Researcher: The target is small ribosomal subunit protein bS6 from Sediminispirochaeta: MRTYELTTIFKMSDEEFSKGKEFVSAELEKAGATIKSQEDKGIREFAYPIKKEKRGRYLYLETELNPAKVIDLERAFLLSDSVLKFLFVKKES

The starting antibody Fv is: VH: QVQLVQSGGGVVQPGRSLKLSCLASGYDIELYIFNWVKQRPGRGLEWIGRIVPIFNVIHYNQDFKDRFTISRDKSKNTLYLQMNSLRPEDTAVYYCARESNVSSVDWGQGTLVTVSS VL: DIQMTQSPSTLSASVGDRVTITCKASENIDGYLSWYQQKPGKAPKLLIYGASYLQTGVPSRFSGSGSGTDFTLTISSLQPDDFATYYCGQLYDLPYTFGQGTKVEVK

Predicted structure:
């Protein structure tokens, strides 16, 4: 188990944000993760559009994960219509 | 078109400085992790350091930490490698590389730095 | 630091040969192993990530296997385009480290 900083980005509507959060939480739970904290970072504009979106709503999470599960989570997030973008960063001690 | 375009190399004398650039085209640098990698002529690959642009967090290989600085400019969508007090053993090709979520790792074309008198 | 030991250092082969290159990590890297191909004057090109996942656009004659500390790159039937130097690299812990390389050359 290692601590990861996970940034996830969703479409801006409350409905899309809520759906995306539920998807991310469900996938993390399936991987045996522990969500230590989460923070809505609000809406930010991209340097380049993502799936025709010029802006997205950012959710930052600190989560404990088995590193062996992260690749599977990344692949699941890539296939999702609920997540515009994501970034896993292993927290260095 | 998604790519990393490198610039800033050249021939310099020992003791001088150079700043290498790595321009990301077609994607936002704040959505990825980036690495700088050194390759001396006829030699293998050596990791210099990593930047996480969204947090502006940088980690260095201890062999380079005292002379090399990694940075980014969000408004220009560009990563930098500042190299100070250059030595003949710094003669190499320097790559920037995007560390991608599962789909790909993109390498810039490389920048040759030659340190000689 | 995680040491990556690659073997062999040089491999002579003919077109059509099955080529196997090994990479050993000094500790468990949870499958965070990548394989790169590099030709003279060119940047490295990613072939395999996560020990066994084929990068988009890479021919299916390339495959990766292994877990824990022992990893293998296999080229099932060597083609003229495959004469190059191959590197493994671990993206598990900092500092990131690479194998010394395997040059695959014409027999």
């Amino acid at each position: 188990m290692r601590t990861y900083e996970l940034t996830t980005i969703f479409k801006m509507s409350d409905e899309e944000f809520s759906k995306g959060k539920e998807f991310v939480s469900a996938e993390l739970e399936k991987a045996g993760a522990t969500i230590k904290s989460q923070e809505d970072k609000g809406i930010r504009e991209f340097a380049y559009p993502i799936k025709k979106e010029k802006r997205g709503r950012y959710l930052y999470l600190e989560t404990e994960l088995n590193p062996a599960k992260v690749i599977d989570l990344e692949r699941a997030f890539l296939l999702s219509d609920s997540v515009l973008k994501f970034l896993f960063v292993k927290k260095e001690s | 078109q998604v790519q990393l375009v490198q610039s800033g190399g050249g021939v310099v004398q020992p003791g001088r400085s150079l700043k290498l650039s790595c321009l990301a085209s077609g994607y936002d640098i704040e959505l990825y992790i980036f690495n700088w990698v050194k390759q001396r002529p006829g030699r293998g690959l050596e990791w210099i350091g990593r930047i996480v642009p969204i947090f502006n967090v940088i980690h260095y290989n201890q062999d380079f930490k005292d002379r090399f600085t990694i940075s980014r400019d969000k408004s220009k969508n560009t990563l930098y490698l500042q190299m100070n007090s250059l030595r003949p053993e710094d003669t190499a090709v320097y790559y920037c590389a995007r560390e991608s979520n599962v789909s790909s790792v993109d390498w810039g074309q490389g920048t040759l730095v030659t340190v000689s008198s | 630091d995680i040491q990556m030991t690659q073997s062999p250092s040089t491999l002579s082969a003919s077109v059509g040969d099955r080529v196997t290159i090994t990479c050993k990590a000094s500790e468990n890297i949870d499958g965070y192993l990548s394989w790169y191909q590099q030709k003279p004057g060119k940047a490295p090109k990613l072939l395999i990530y996560g020990a066994s996942y084929l990068q988009t656009g890479v021919p299916s004659r390339f495959s990766g296997s292994g877990s824990g500390t022992d990893f293998t790159l296999t080229i099932s039937s060597l083609q003229p385009d495959d004469f190059a130097t191959y590197y493994c690299g671990q993206l598990y812990d900092l500092p990131y480290t690479f194998g010394q390389g395997t040059k695959v050359e014409v027999k």

Where do they meet?

Modeller: The heavy chain, HC, lies mostly over target strands bearing Y58, K85, L87 and V89. Its CDR-H3 and the light chain, LC, meet the helix around P67 to R75, while CDR-L3 reaches R2, K90 and E92. Residues without HC or LC are the target's, and numbering is sequential along each chain. Every structure here, and every gain, loss or lack of change in binding, is computed rather than measured.

Researcher: What does HC L31→W + HC R50→K + HC N101→Y do?

Modeller: It is predicted to diminish binding, so the start remains the working design. HC W31 leaves I50 and spreads over the strands, while HC K50 makes no lasting contact. HC Y101 reaches E74 and L78 but loses the asparagine's hydrogen bond to the F86 backbone. HC D28's bond to A47 also goes, so the extra packing may not repay the lost bonds.

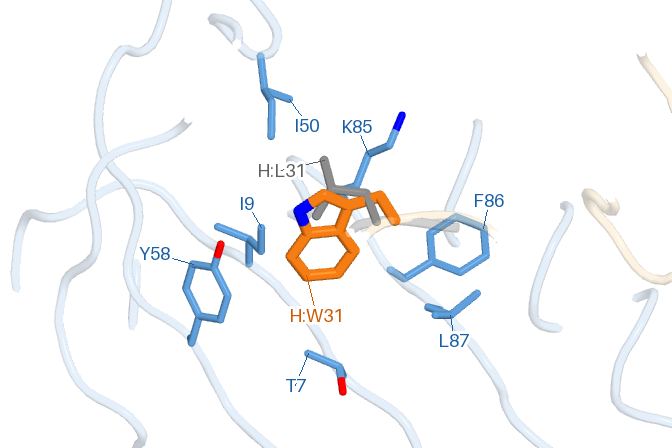
HC L31→W near T7, I9, I50, Y58 and K85, with the old side chain gray, the new one orange and target residues blue. Here and below, any dashes link polar atoms that lie close in one sampled model; some don't hold up in repeat predictions, and the text doesn't count them.

Researcher: And HC Y27→L + HC F55→I + LC Y32→F?

Modeller: Predicted binding stays about level, and nothing is kept. HC position 27 only grazes Y48 either way, and HC I55 exchanges E5 for V89. Lacking a hydroxyl, LC F32 loses the hydrogen bond to P67's backbone but adds packing against V70, which may compensate.

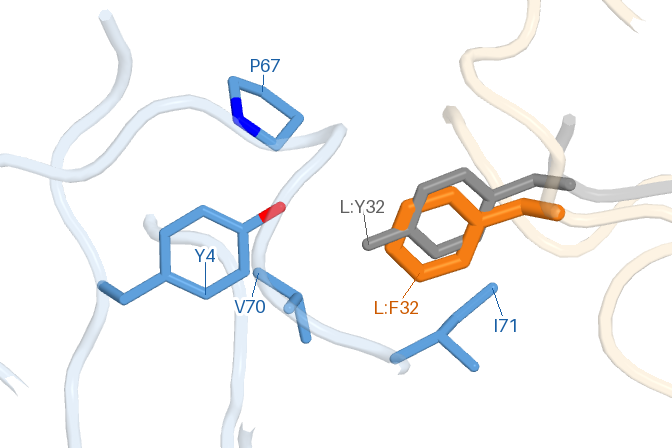
LC Y32→F beside Y4, P67, V70 and I71.

Researcher: What about HC N101→Y + LC Y32→V?

Modeller: This pair is predicted to diminish binding and is dropped. HC Y101 again forfeits the F86 backbone bond. LC V32 loses its hydrogen bond too and scarcely reaches P67, probably being too short. Either mutation could be responsible.

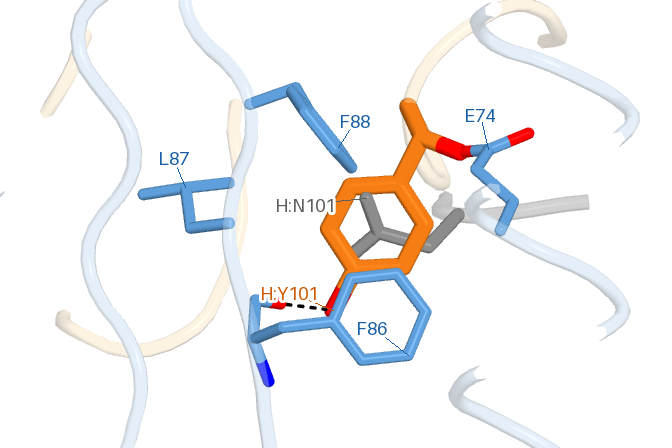
HC N101→Y with E74, F86, L87 and F88.

Researcher: How does HC Y32→D + LC D30→Y fare?

Modeller: It is predicted to boost binding and becomes the working design. In CDR-H1, HC D32 replaces a hydrogen bond to K85 with a salt bridge. In CDR-L1, LC Y30 covers P67 as well as A68, and aromatic rings generally sit well against proline. This trial cannot divide the credit.

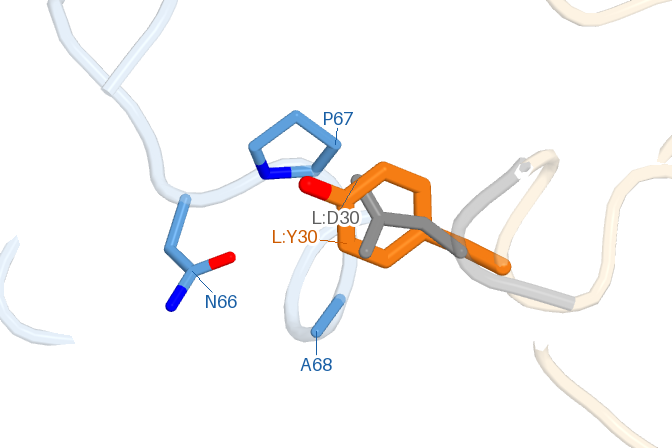
LC D30→Y beside N66, P67 and A68.

Researcher: What comes of HC L31→G + LC Y92→K?

Modeller: These mutations are predicted to diminish binding sharply, and both are discarded. Glycine removes the side chain that HC L31 rests against I9 and Y58. LC K92 keeps the backbone bond to K90, but loses the ring's packing against P67 and K90 and brings a positive charge near R2. Lost nonpolar contact and repulsion plausibly both contribute.

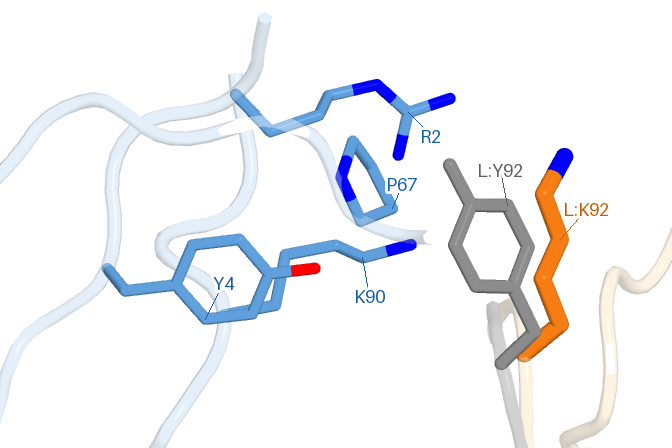
LC Y92→K among R2, Y4, P67 and K90.

Researcher: And HC S100→A + HC S103→T + HC V105→L, in CDR-H3?

Modeller: The set is predicted to boost binding and joins the working design. HC T103, with its extra methyl group, rests against I71, where serine had no stable contact. HC A100 and HC L105 make no lasting target contact, so any contribution is presumably through loop shape. Nearby, HC V102 gains V70, LC Y53 gains I71, and LC Y32 hydrogen-bonds to Y4, suggesting a closer fit around the helix.

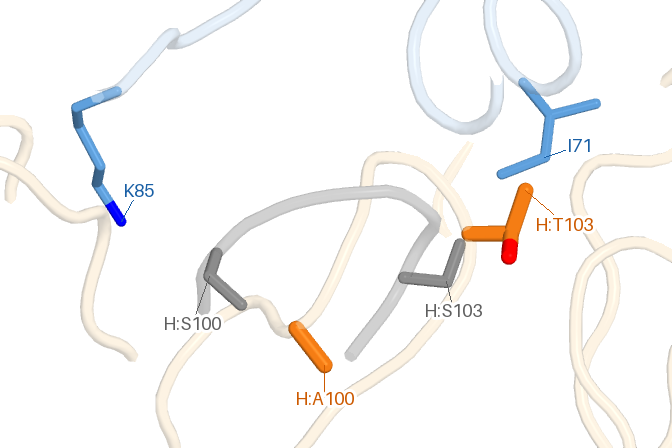
HC S103→T + HC S100→A with I71 and K85.

Researcher: What happens with HC Y27→W + HC V102→Y + LC Y30→V?

Modeller: Predicted binding diminishes, so the working design stands. HC W27 still only brushes Y48. HC Y102 touches E74 but loses valine's backbone bond to it, along with the packing against V70 and I71. LC V30 keeps A68 but gives up P67. A looser hold on the helix is the likely cost.

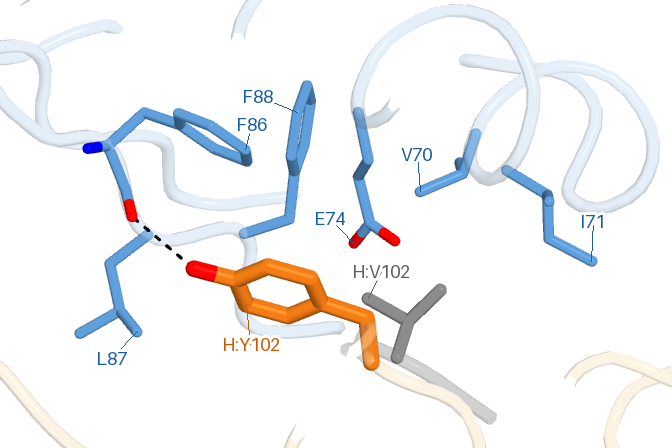
HC V102→Y near V70, I71, E74 and F88.

Researcher: How about HC D32→Y + HC N101→S + LC D93→E?

Modeller: Binding is predicted to change little, and none is adopted. HC Y32 touches K85 without a salt bridge, HC position 101 merely skims E74 either way, and LC E93 loses the bridge to K90. Those bridges seem dispensable, though a new backbone bond from HC L31 to K85 may offset their loss.

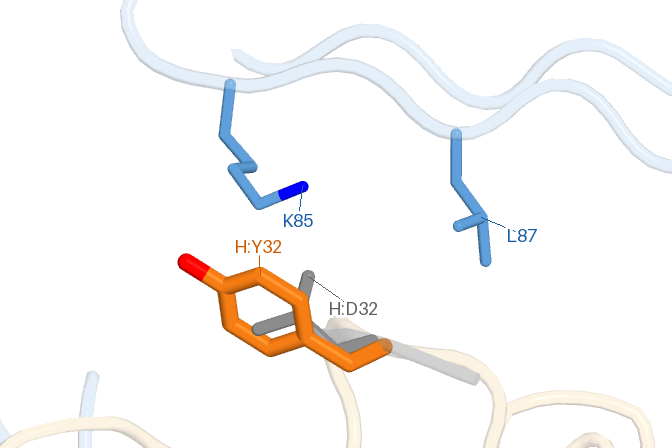
HC D32→Y beside K85 and L87.

Researcher: What does LC Y49→R + LC L94→Y give?

Modeller: It is predicted to diminish binding and is set aside. The framework residue LC Y49 hydrogen-bonds to R75, whereas arginine finds no stable partner, perhaps because the positive charges avoid each other. LC Y94 adds K90 to the existing E92 contact, but CDR-H2 loses packing against E5, T7 and V89.

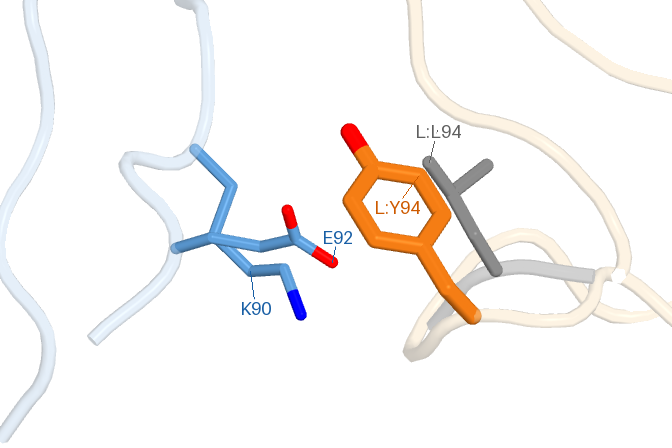
LC L94→Y with K90 and E92.

Researcher: And HC L31→F + HC V102→W + LC Y32→E?

Modeller: Together they are predicted to diminish binding greatly, so none stays. Both new rings extend their packing, HC F31 to I50 and K85, and HC W102 to F88, but the backbone bond to E74 disappears. LC E32 abandons Y4 and P67 for a salt bridge with K90. HC T103 also loses I71, and HC D32 its bridge, so the new contacts may displace more useful ones.

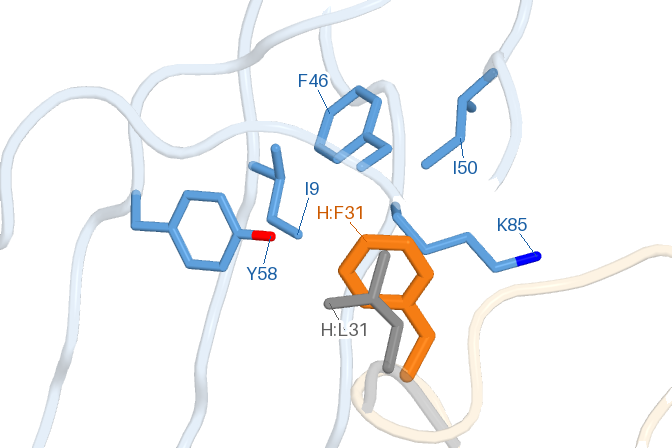
HC L31→F among I9, F46, I50, Y58 and K85.

Researcher: What of HC V102→L + LC Y32→D?

Modeller: Predicted binding diminishes steeply, and the pair is rejected. HC L102 shifts from V70 and I71 toward L78, losing the E74 backbone bond. LC D32 leaves Y4 and P67 to pair with K90, while LC D93 loses its own bridge to that lysine. The acid appears just to take over a partner already in use.

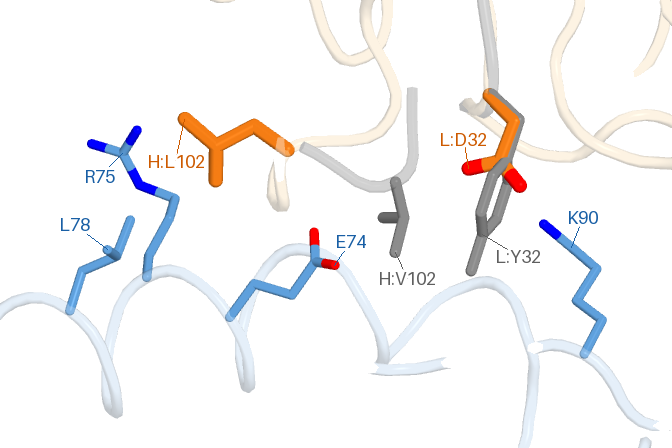
HC V102→L + LC Y32→D near E74, R75, L78 and K90, with the old binder laid onto the new pose.

Researcher: How does HC D32→Y + HC A100→S + HC T103→S turn out?

Modeller: These reversions are predicted to diminish binding and are not kept. The K85 salt bridge goes, HC S103 loses I71, and HC position 100 still lacks stable contact. Since HC D32→Y also appears in a neutral trial, suspicion falls on the CDR-H3 pair, though neither is tested alone.

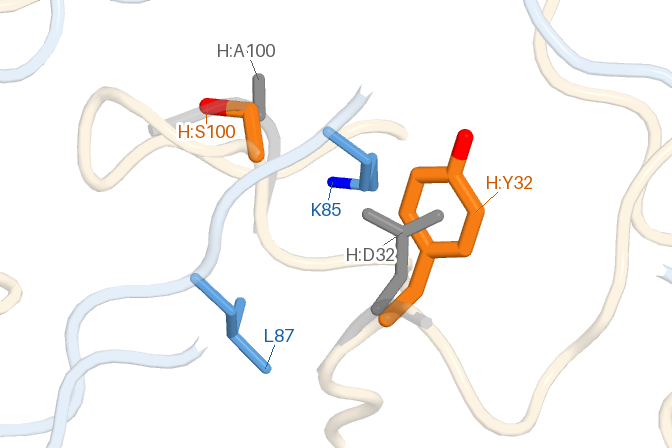
HC D32→Y + HC A100→S with K85 and L87.

Researcher: What about LC Y92→F + LC D93→N?

Modeller: The predicted effect is roughly neutral, leaving the working design as it is. LC F92 loses a hydrogen bond to R2 but preserves the ring packing and the K90 backbone bond. LC N93 holds K90 by a hydrogen bond instead of a salt bridge. A ring and a polar neighbour seem sufficient here.

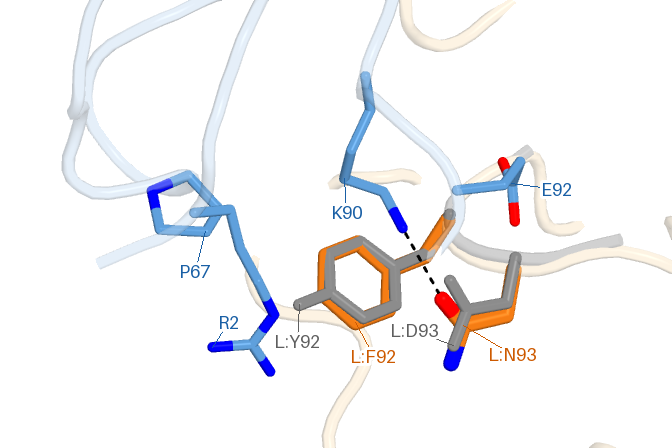
LC Y92→F + LC D93→N beside R2, P67, K90 and E92.

Researcher: And HC Y27→V + LC Y32→F + LC Y53→M?

Modeller: Binding is expected to hold about steady, and these are not carried forward. HC V27 remains at the fringe by Y48. LC F32 trades its hydrogen bonds for packing against V70 and I71. LC M53 loses I71 and the bond to D72, and LC Y49's bond to R75 goes too. Added nonpolar contact may balance these losses, but the contacts do not settle it.

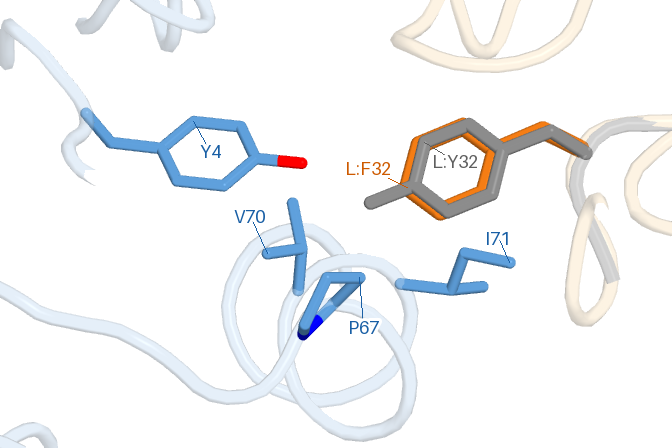
LC Y32→F with Y4, P67, V70 and I71.

Researcher: What follows from HC D28→Y + LC Y32→D + LC Y49→F?

Modeller: The combination is predicted to diminish binding and is dropped. HC Y28 gains Y48 but loses the bond to A47's backbone, and LC F49 exchanges the R75 bond for contact with I71. LC D32 again leaves Y4 and P67 for K90, which fits a preference for a ring there.

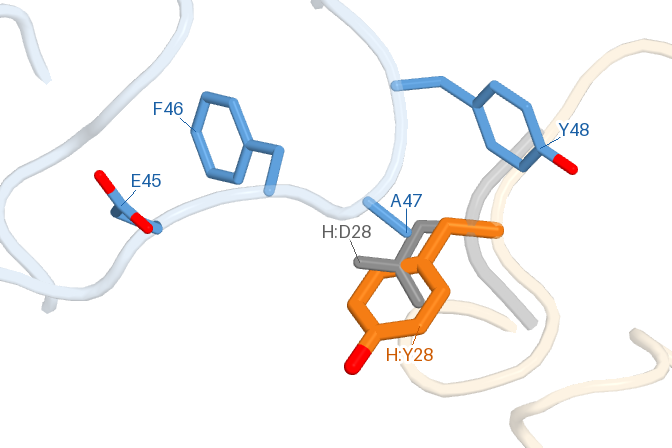
HC D28→Y near E45, F46, A47 and Y48.

Researcher: Which design is best overall?

Modeller: The one carrying HC Y32→D + HC S100→A + HC S103→T + HC V105→L + LC D30→Y. Together these are predicted to boost binding greatly over the start, and the interface is modelled with confidence. Its sequence is: VH: QVQLVQSGGGVVQPGRSLKLSCLASGYDIELDIFNWVKQRPGRGLEWIGRIVPIFNVIHYNQDFKDRFTISRDKSKNTLYLQMNSLRPEDTAVYYCAREANVTSLDWGQGTLVTVSS VL: DIQMTQSPSTLSASVGDRVTITCKASENIYGYLSWYQQKPGKAPKLLIYGASYLQTGVPSRFSGSGSGTDFTLTISSLQPDDFATYYCGQLYDLPYTFGQGTKVEVK

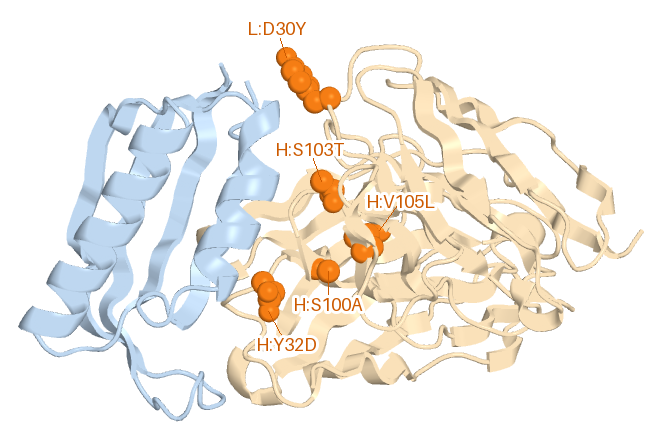
The whole final complex, with the target pale blue, the binder pale orange and side chains that differ from the start as orange spheres.

Researcher: So what does this target want from a binder?

Modeller: The mutations come in groups, so preferences at single positions are inferences. The predictions favor close cover of the helix: aromatic rings at LC positions 30, 32 and 92 around P67, and compact, beta-branched HC V102 and HC T103 against I71. On the strands they favor a medium-sized aliphatic residue, HC L31, against I9 and Y58, alongside nonpolar packing by HC I54 and HC F55.

Polar contacts complete the modelled interface, including HC D28 with A47, HC D32 with K85, LC Y49 with R75 and LC D93 with K90, although the salt bridges look negotiable. Phenylalanine appears acceptable at LC positions 32 and 92.

The predictions disfavor acids or valine at LC position 32, larger residues at HC position 102, glycine or bulky rings at HC position 31, tyrosine at HC position 101, and positive charges facing R2 or R75. New packing or a new salt bridge does not appear to pay when it costs the fit around P67, V70 and I71.